# Designing a nanobody against a mycobacterial immunity protein

The target was immunity protein 51 of a polymorphic toxin system from Mycobacteriaceae, or possibly one domain of it. The site was a largely helical surface with a short loop, mixing hydrophobic and charged side chains. All structures and binding outcomes here were predicted by computation, and none was measured.

Target sequence: MDPFFLDDEDPASVALLLSTGDLTVDAAVEAHGHTPNGDFWTGVAEYLISNYRPDLSDVFEFDPEAGTFAAYGNRDQLLALADLMRPAVTDSDAIGALISTATAAGHEFDD

Starting nanobody (VHH), the binder: QVQLVESGGGLVQPGRSLRLSCAASGYTLSNYYIAWYRQAPGKQRELVASINSYGSTFYADSVKGRFTISRDNGKNTVYLQMNSLKPEDTAVYYCNVYAPAYWGQGTQVTVSS

Residues are numbered sequentially along each chain, not by an antibody scheme. Mutations always refer to the binder, and each variant was made from the best design so far, called the working design.

At the start, the binder's Ala35, Leu47, Ser50, Asn96 and Tyr98 surrounded target Tyr52. Its Tyr33, Asn52 and Tyr54 met target Asp83, while its Phe58 covered the target's Arg53–Pro54–Asp55 loop.

## 1. Tyr32Asn/Tyr33Lys

Modeling suggested that Tyr32Asn/Tyr33Lys greatly loosened binding relative to the starting design. In CDR1, Tyr32 had rested on target Pro87, and Tyr33 against target Tyr52, Arg53, Asp83 and Leu84. The variant could not be placed reliably. Losing two broad rings probably cost too much contact surface, and the starting design was kept.

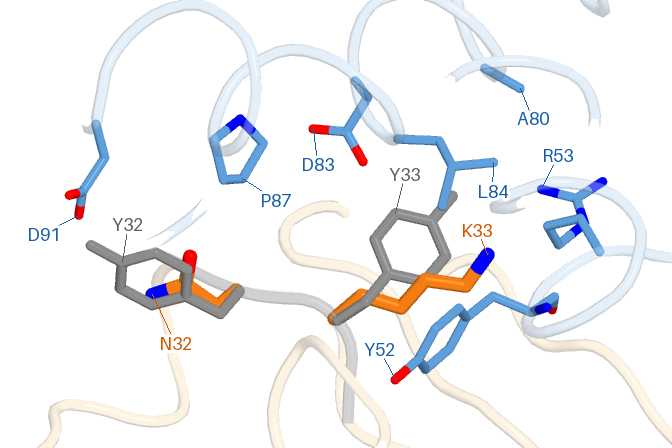
Tyr32Asn/Tyr33Lys laid onto the earlier pose near target Tyr52, Asp83 and Pro87, with old side chains gray, new ones orange and target residues blue. Only one of the repeated predictions is pictured each time, with dashes for its possible hydrogen bonds; some don't hold up in repeat predictions, and the text doesn't count them.

## 2. Tyr33Phe/Tyr98His

Tyr33Phe/Tyr98His left the predicted hold on the target much looser. In CDR3, Tyr98 had touched target Leu48, Tyr52, Pro87 and Leu98 and hydrogen-bonded to the backbone of target Leu84. Histidine is more polar, perhaps a poor match for that hydrophobic patch, but position 33 also lost its hydroxyl. With no trustworthy complex, the two effects could not be separated.

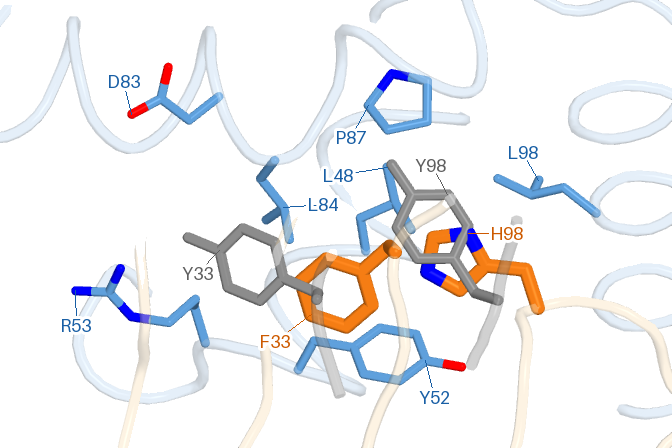
Tyr33Phe/Tyr98His with target Leu48, Tyr52, Arg53, Leu84 and Pro87.

## 3. Tyr33Phe/Phe58Val

The Tyr33Phe/Phe58Val variant was expected to bind far more weakly than the working design, and its placement was uncertain. Phenylalanine kept the ring at position 33, whereas valine removed the CDR2 ring lying across target Arg53, Pro54 and Asp55. A short, branched side chain plausibly could not span that loop, although the missing hydroxyl may also have mattered.

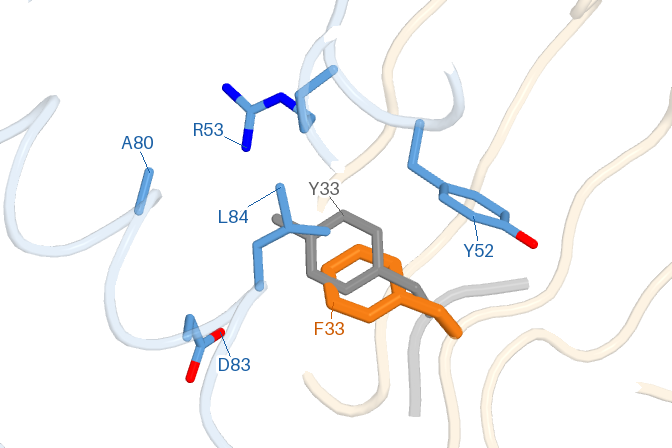
Tyr33Phe beside target Tyr52, Arg53, Asp83 and Leu84.

## 4. Ala35Lys/Tyr98Arg

The prediction for Ala35Lys/Tyr98Arg was much looser binding, with no dependable binding mode. Ala35 in CDR1 had sat against target Tyr52, a ring that the binder's Tyr98 also touched. Both replacements were long and positively charged, and burying such groups without acidic partners is generally costly.

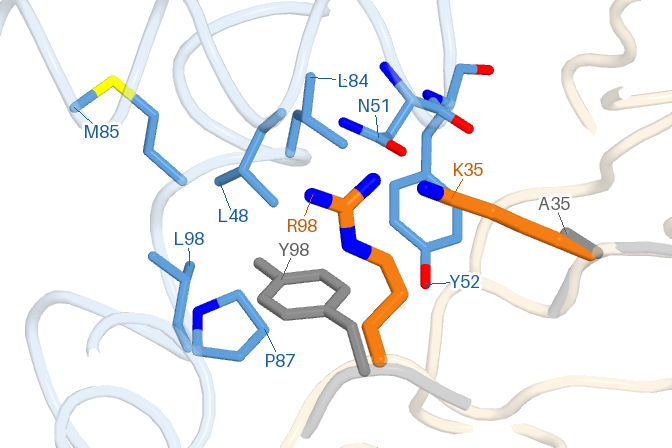
Ala35Lys/Tyr98Arg laid onto the earlier pose near target Leu48, Asn51, Tyr52 and Leu84.

## 5. Tyr54Asp/Phe58Tyr

Tyr54Asp/Phe58Tyr left the modeled hold about as it was, so the working design stayed. In CDR2, Tyr54 had leaned on target Asp83. Aspartate put a like charge there, and the hydrogen bond from the binder's Asn52 to that residue disappeared. Tyr58 still covered target Pro54 and Asp55, though not Arg53. Either the repulsion was mild or the new tyrosine offset it.

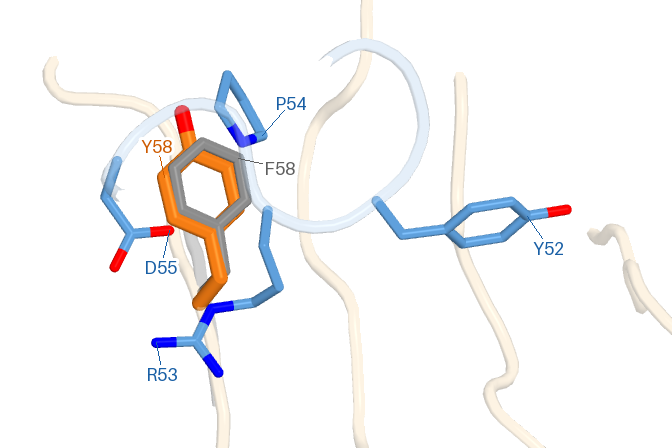
Phe58Tyr beside target Tyr52, Arg53, Pro54 and Asp55.

## 6. Tyr54Arg/Asn96Met

The Tyr54Arg/Asn96Met variant was predicted to bind far more weakly, and no convincing complex emerged. Arginine could in principle have paired with target Asp83, Tyr54's former partner, but target Arg86 was also nearby. In CDR3, methionine could not reproduce Asn96's hydrogen bond to target Tyr52. Either change might have been responsible.

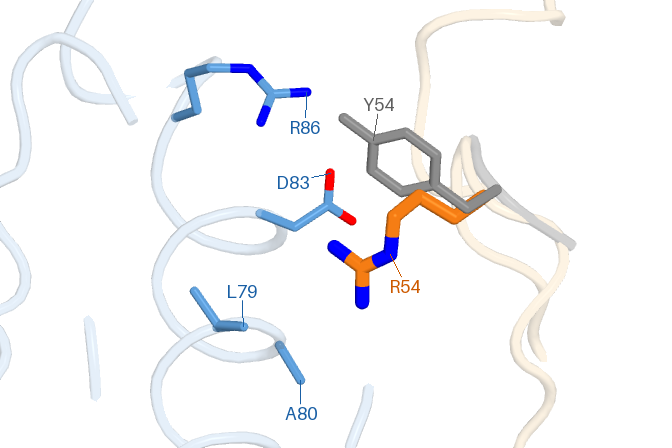
Tyr54Arg laid onto the earlier pose near target Ala80, Asp83 and Arg86.

## 7. Phe58Asp/Ala101Trp

Modeling suggested that Phe58Asp/Ala101Trp sharply loosened binding, leaving the nanobody without a well-defined position. Aspartate replaced the ring over the target loop with a negative charge near target Asp55. Ala101 in CDR3 had only grazed target Ala97, and tryptophan may have been too bulky for that edge.

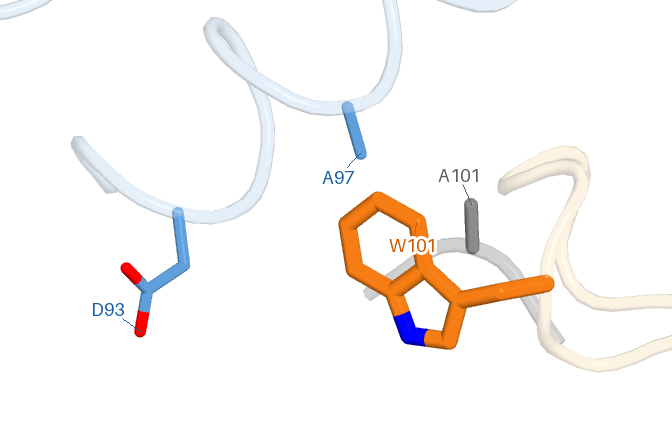
Ala101Trp laid onto the earlier pose near target Asp93 and Ala97.

## 8. Phe58Asn/Tyr98Arg

Phe58Asn/Tyr98Arg left the computed hold much looser, and the arrangement of the chains was unresolved. Asparagine offered the target loop a small polar group in place of a ring, while arginine again brought charge to the patch around target Leu48. Disturbing two separate contact areas probably left too little to orient the binder.

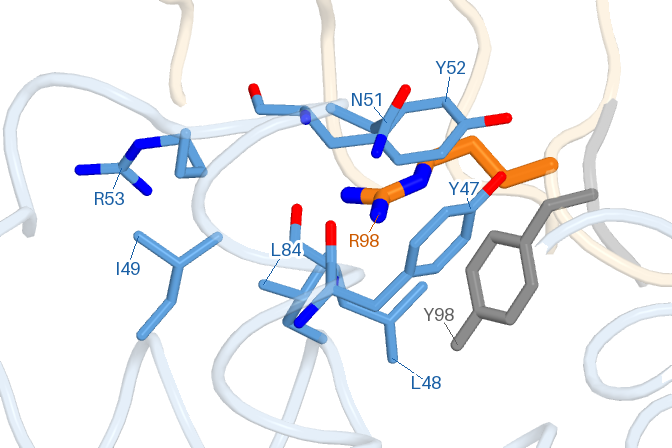
Tyr98Arg laid onto the earlier pose near target Leu48, Asn51, Tyr52 and Leu84.

## 9. Tyr33Leu/Tyr98Arg

The Tyr33Leu/Tyr98Arg variant was expected to bind far more weakly and yielded no credible structure. Both tyrosines had contacted target Tyr52 and Leu84. Leucine kept hydrophobicity but gave up the flat ring and hydroxyl. Arg98 had now failed with three different partners, which cast suspicion on it without isolating its effect.

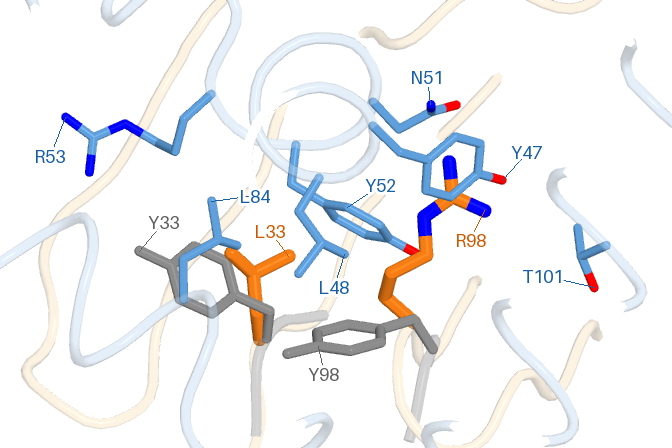
Tyr33Leu/Tyr98Arg laid onto the earlier pose near target Leu48, Tyr52, Arg53 and Leu84.

## 10. Asn52Ser/Phe58Tyr

The modeled complex suggested that Asn52Ser/Phe58Tyr tightened binding. Serine gave up Asn52's hydrogen bond and only brushed target Asp83. Tyr58 kept contact with target Arg53, Pro54 and Asp55, and the binder's Tyr54 gained contact with target Arg86. The shorter serine may have let CDR2 settle differently, while tyrosine suited a partly polar loop. Neither could take sole credit, and both were carried forward as the new working design.

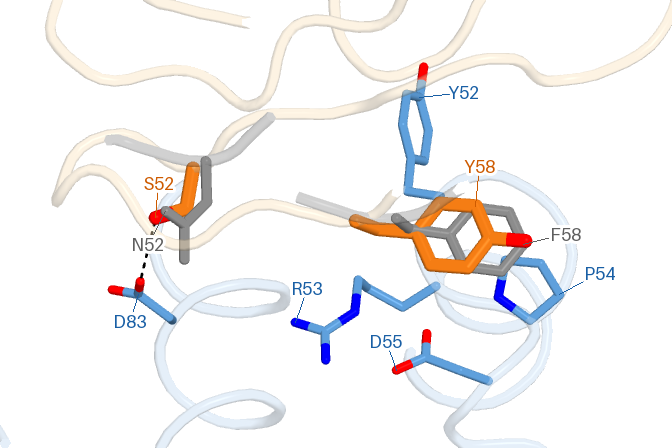
Asn52Ser/Phe58Tyr with target Arg53, Pro54, Asp55 and Asp83.

## 11. Ser53Arg/Ala99Ile

Ser53Arg/Ala99Ile left the predicted hold essentially unchanged and was not adopted. Ser53 in CDR2 had lacked a steady partner. Arginine formed a salt bridge with target Asp83 but approached the like charge of target Arg86, which lost contact with the binder's Tyr54. In CDR3, Ile99 touched target Pro87 and Ala94, whereas alanine had touched target Leu98. Gains and losses apparently cancelled.

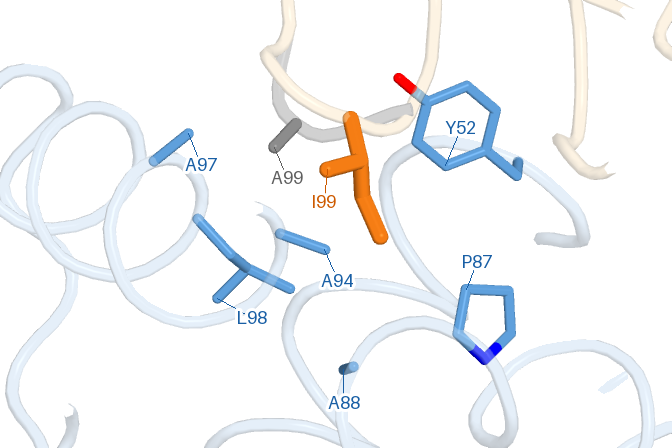
Ala99Ile near target Pro87, Ala88, Ala94 and Leu98.

## 12. Tyr58Arg/Ala101Val

The Tyr58Arg/Ala101Val variant was predicted to bind far more weakly than the working design, with no reliable orientation. Arginine replaced the ring over the target loop with a flexible cation that target Arg53 might repel. The binder's Ala101 had made only glancing contact with target Thr101, so position 58 seemed the likelier cause, though this was unproven.

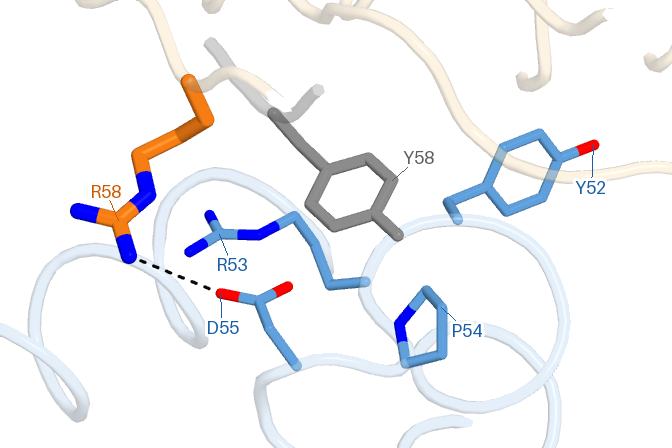
Tyr58Arg beside target Tyr52, Arg53, Pro54 and Asp55.

## 13. Tyr58Lys/Ala99Val

Modeling suggested that Tyr58Lys/Ala99Val greatly loosened binding, and the complex was too uncertain to read. Lysine, like arginine, offered no aromatic face to target Pro54 and its neighbors. Valine modestly enlarged a side chain that had touched target Leu98, but its own effect could not be judged in this pairing.

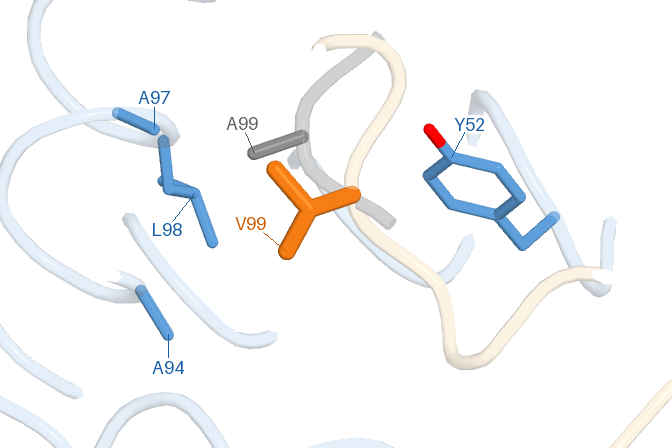
Ala99Val near target Tyr52, Ala94, Ala97 and Leu98.

## 14. Ala99Pro/Pro100Val

Ala99Pro/Pro100Val left the modeled hold about the same and was not kept. Pro99 met target Pro87 and Ala94 instead of Leu98, and position 100 traded a faint contact with target Thr101 for one with Ala97. The binder's Tyr98 gained contact with target Leu84 but lost its backbone hydrogen bond to target Tyr52. CDR2 also lost contacts with target Arg53 and Arg86. The interface seemed rearranged without net benefit.

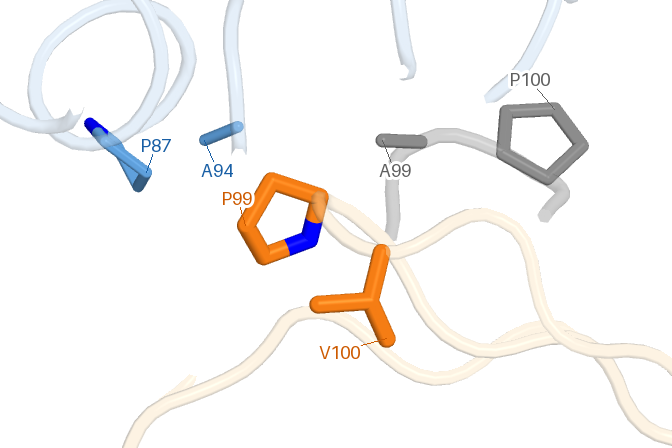
Ala99Pro/Pro100Val near target Pro87 and Ala94, with the old binder laid onto the new pose.

## 15. Ser50Val/Tyr58Ser

The Ser50Val/Tyr58Ser variant was expected to bind more weakly. Ser50 in CDR2 had hydrogen-bonded to the backbone of target Tyr52, which valine only skimmed. Ser58 scarcely reached target Arg53 and Asp55 and missed Pro54. The binder's Tyr54 gained a hydrogen bond to target Arg86, and its Asn96 gained contact with target Tyr52, but these apparently did not compensate.

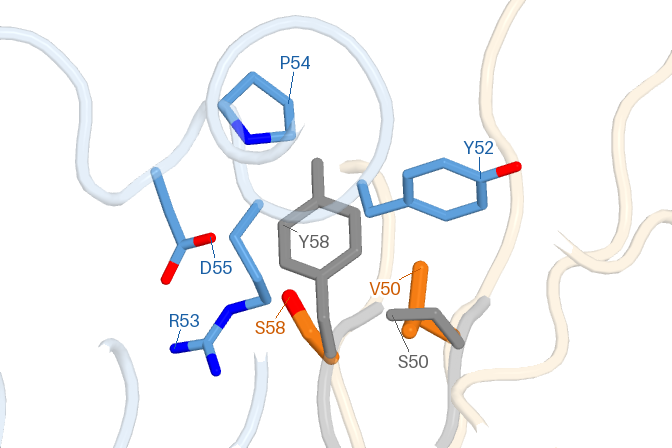
Ser50Val/Tyr58Ser with target Tyr52, Arg53, Pro54 and Asp55.

## 16. Tyr54Trp/Ala99Leu

The modeled complex suggested that Tyr54Trp/Ala99Leu loosened binding. Trp54 kept contact with target Asp83, added a hydrogen bond to it, and exchanged target Arg86 for Met1. Leu99 reached target Pro87, Ala88 and Ala94 as well as Leu98, and the binder's Ser53 gained hydrogen bonds to target Asp83. These richer contacts did not explain the outcome, and the working design stayed.

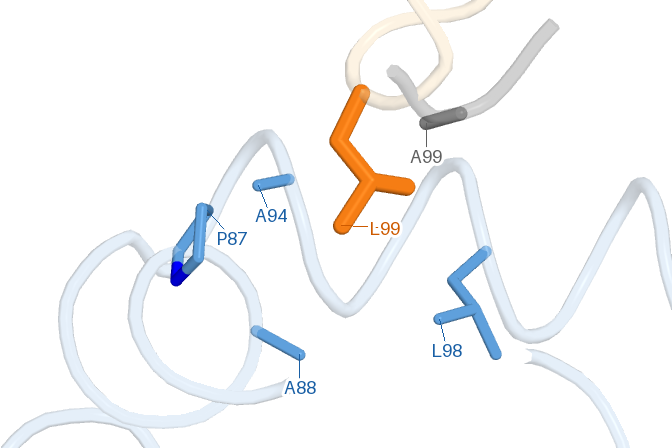
Ala99Leu near target Pro87, Ala88, Ala94 and Leu98, with the old binder laid onto the new pose.

## 17. Tyr98Ala/Ala99Val

Tyr98Ala/Ala99Val left the predicted hold much tighter and became the working design. Tyr98 had lain against target Leu48, Tyr52, Pro87 and Ala88, with hydrogen bonds to Tyr52 and the Leu84 backbone. Alanine kept only a contact with target Tyr52. The binder shifted, and Val99 took over target Leu48, Pro87 and Ala88, leaving the target Leu98 contact that alanine had made.

The backbones of the binder's Asn31 and Ser53 gained hydrogen bonds to target Arg86 and Asp83, respectively, and Tyr33 moved from target Tyr52 to Asp83. The binder's Tyr32 lost a hydrogen bond to target Asp91, and its Tyr54 left target Arg86. Removing the large ring plausibly made room for valine and a better overall seating, though neither mutation was tested alone.

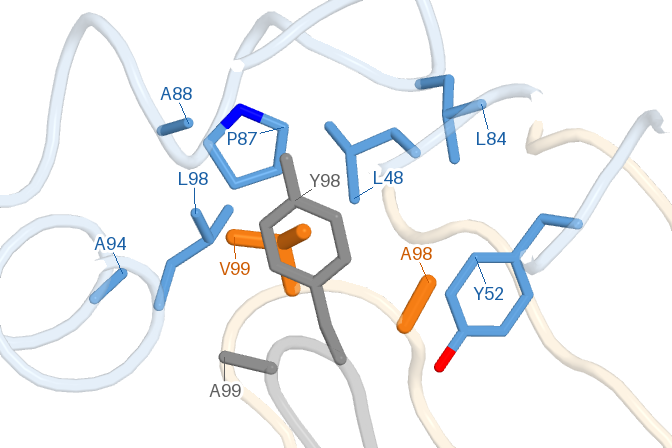
Tyr98Ala/Ala99Val with target Leu48, Tyr52, Leu84, Pro87 and Ala88.

## 18. Tyr33Leu/Ser53Tyr

The Tyr33Leu/Ser53Tyr variant was predicted to bind far more weakly than the new working design. Tyr33 had hydrogen-bonded to target Arg53 and lain against Arg53, Asp83 and Leu84, whereas leucine touched only target Tyr52 and Leu84. Tyr53 rested on target Asp83 and kept the backbone hydrogen bond, but lost serine's side-chain bond. The binder's Tyr54 also lost its bond to the target Ala80 backbone. These polar losses seemingly outweighed a new bond from binder Ser52 to target Asp83 and a contact between Val99 and target Leu98.

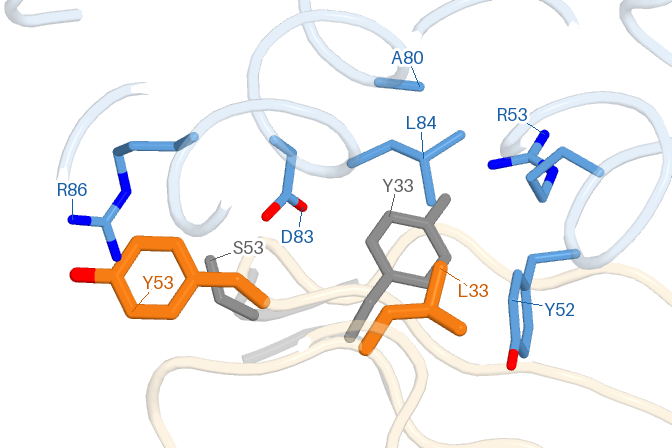
Tyr33Leu/Ser53Tyr with target Tyr52, Arg53, Ala80, Asp83 and Leu84.

## 19. Tyr58Glu/Ala98Phe

Modeling suggested that Tyr58Glu/Ala98Phe greatly loosened binding, and no stable placement was found. Glutamate removed the ring from the target loop and brought negative charge near target Asp55. Phenylalanine restored bulk where Ala98 had touched target Tyr52, possibly crowding the binder's Val99. Neither was kept.

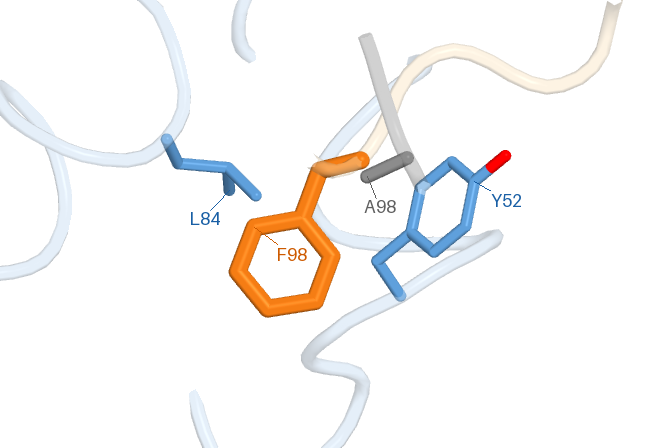
Ala98Phe beside target Tyr52 and Leu84.

## The final design and what the target favors

The best design was variant 17, carrying Asn52Ser/Phe58Tyr/Tyr98Ala/Ala99Val. Its interface was modeled with confidence, and it was predicted to bind far better than the starting nanobody.

Final sequence: QVQLVESGGGLVQPGRSLRLSCAASGYTLSNYYIAWYRQAPGKQRELVASISSYGSTYYADSVKGRFTISRDNGKNTVYLQMNSLKPEDTAVYYCNVAVPAYWGQGTQVTVSS

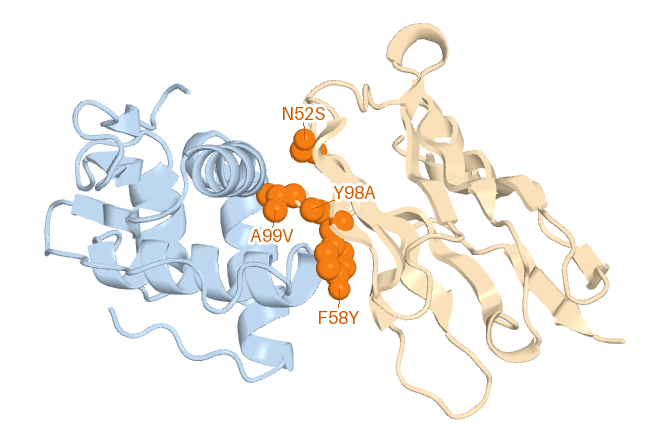
The whole final complex, with the target pale blue, the binder pale orange and side chains differing from the start as orange spheres.

The predictions favored a close fit around target Tyr52. The binder's Ala35, Leu47, Asn96 and Ala98 enclosed it, with hydrogen bonds from Asn96 and, to its backbone, from Ser50. Framework Tyr37 bonded to the backbone of target Asn51. For the hydrophobic patch of target Leu48, Pro87 and Ala88, the preferred combination was a small residue at binder position 98 with valine at 99. Larger residues at 99 brought no gain in the variants that retained Tyr98.

The models also favored tyrosine at binder position 33 and an aromatic ring at 58, over the target's Arg53–Pro54–Asp55 loop. Every variant lacking either fared worse, although each carried a second mutation. Around target Asp83, the favored design used neutral hydroxyl-bearing residues: Ser52, Ser53 and Tyr54.

The changes to avoid, on these predictions, were removing those rings, placing positive charge at binder positions 35 or 98 beside target Tyr52, and putting either charge at 58. Neither a new salt bridge nor extra contacts alone guaranteed a predicted gain.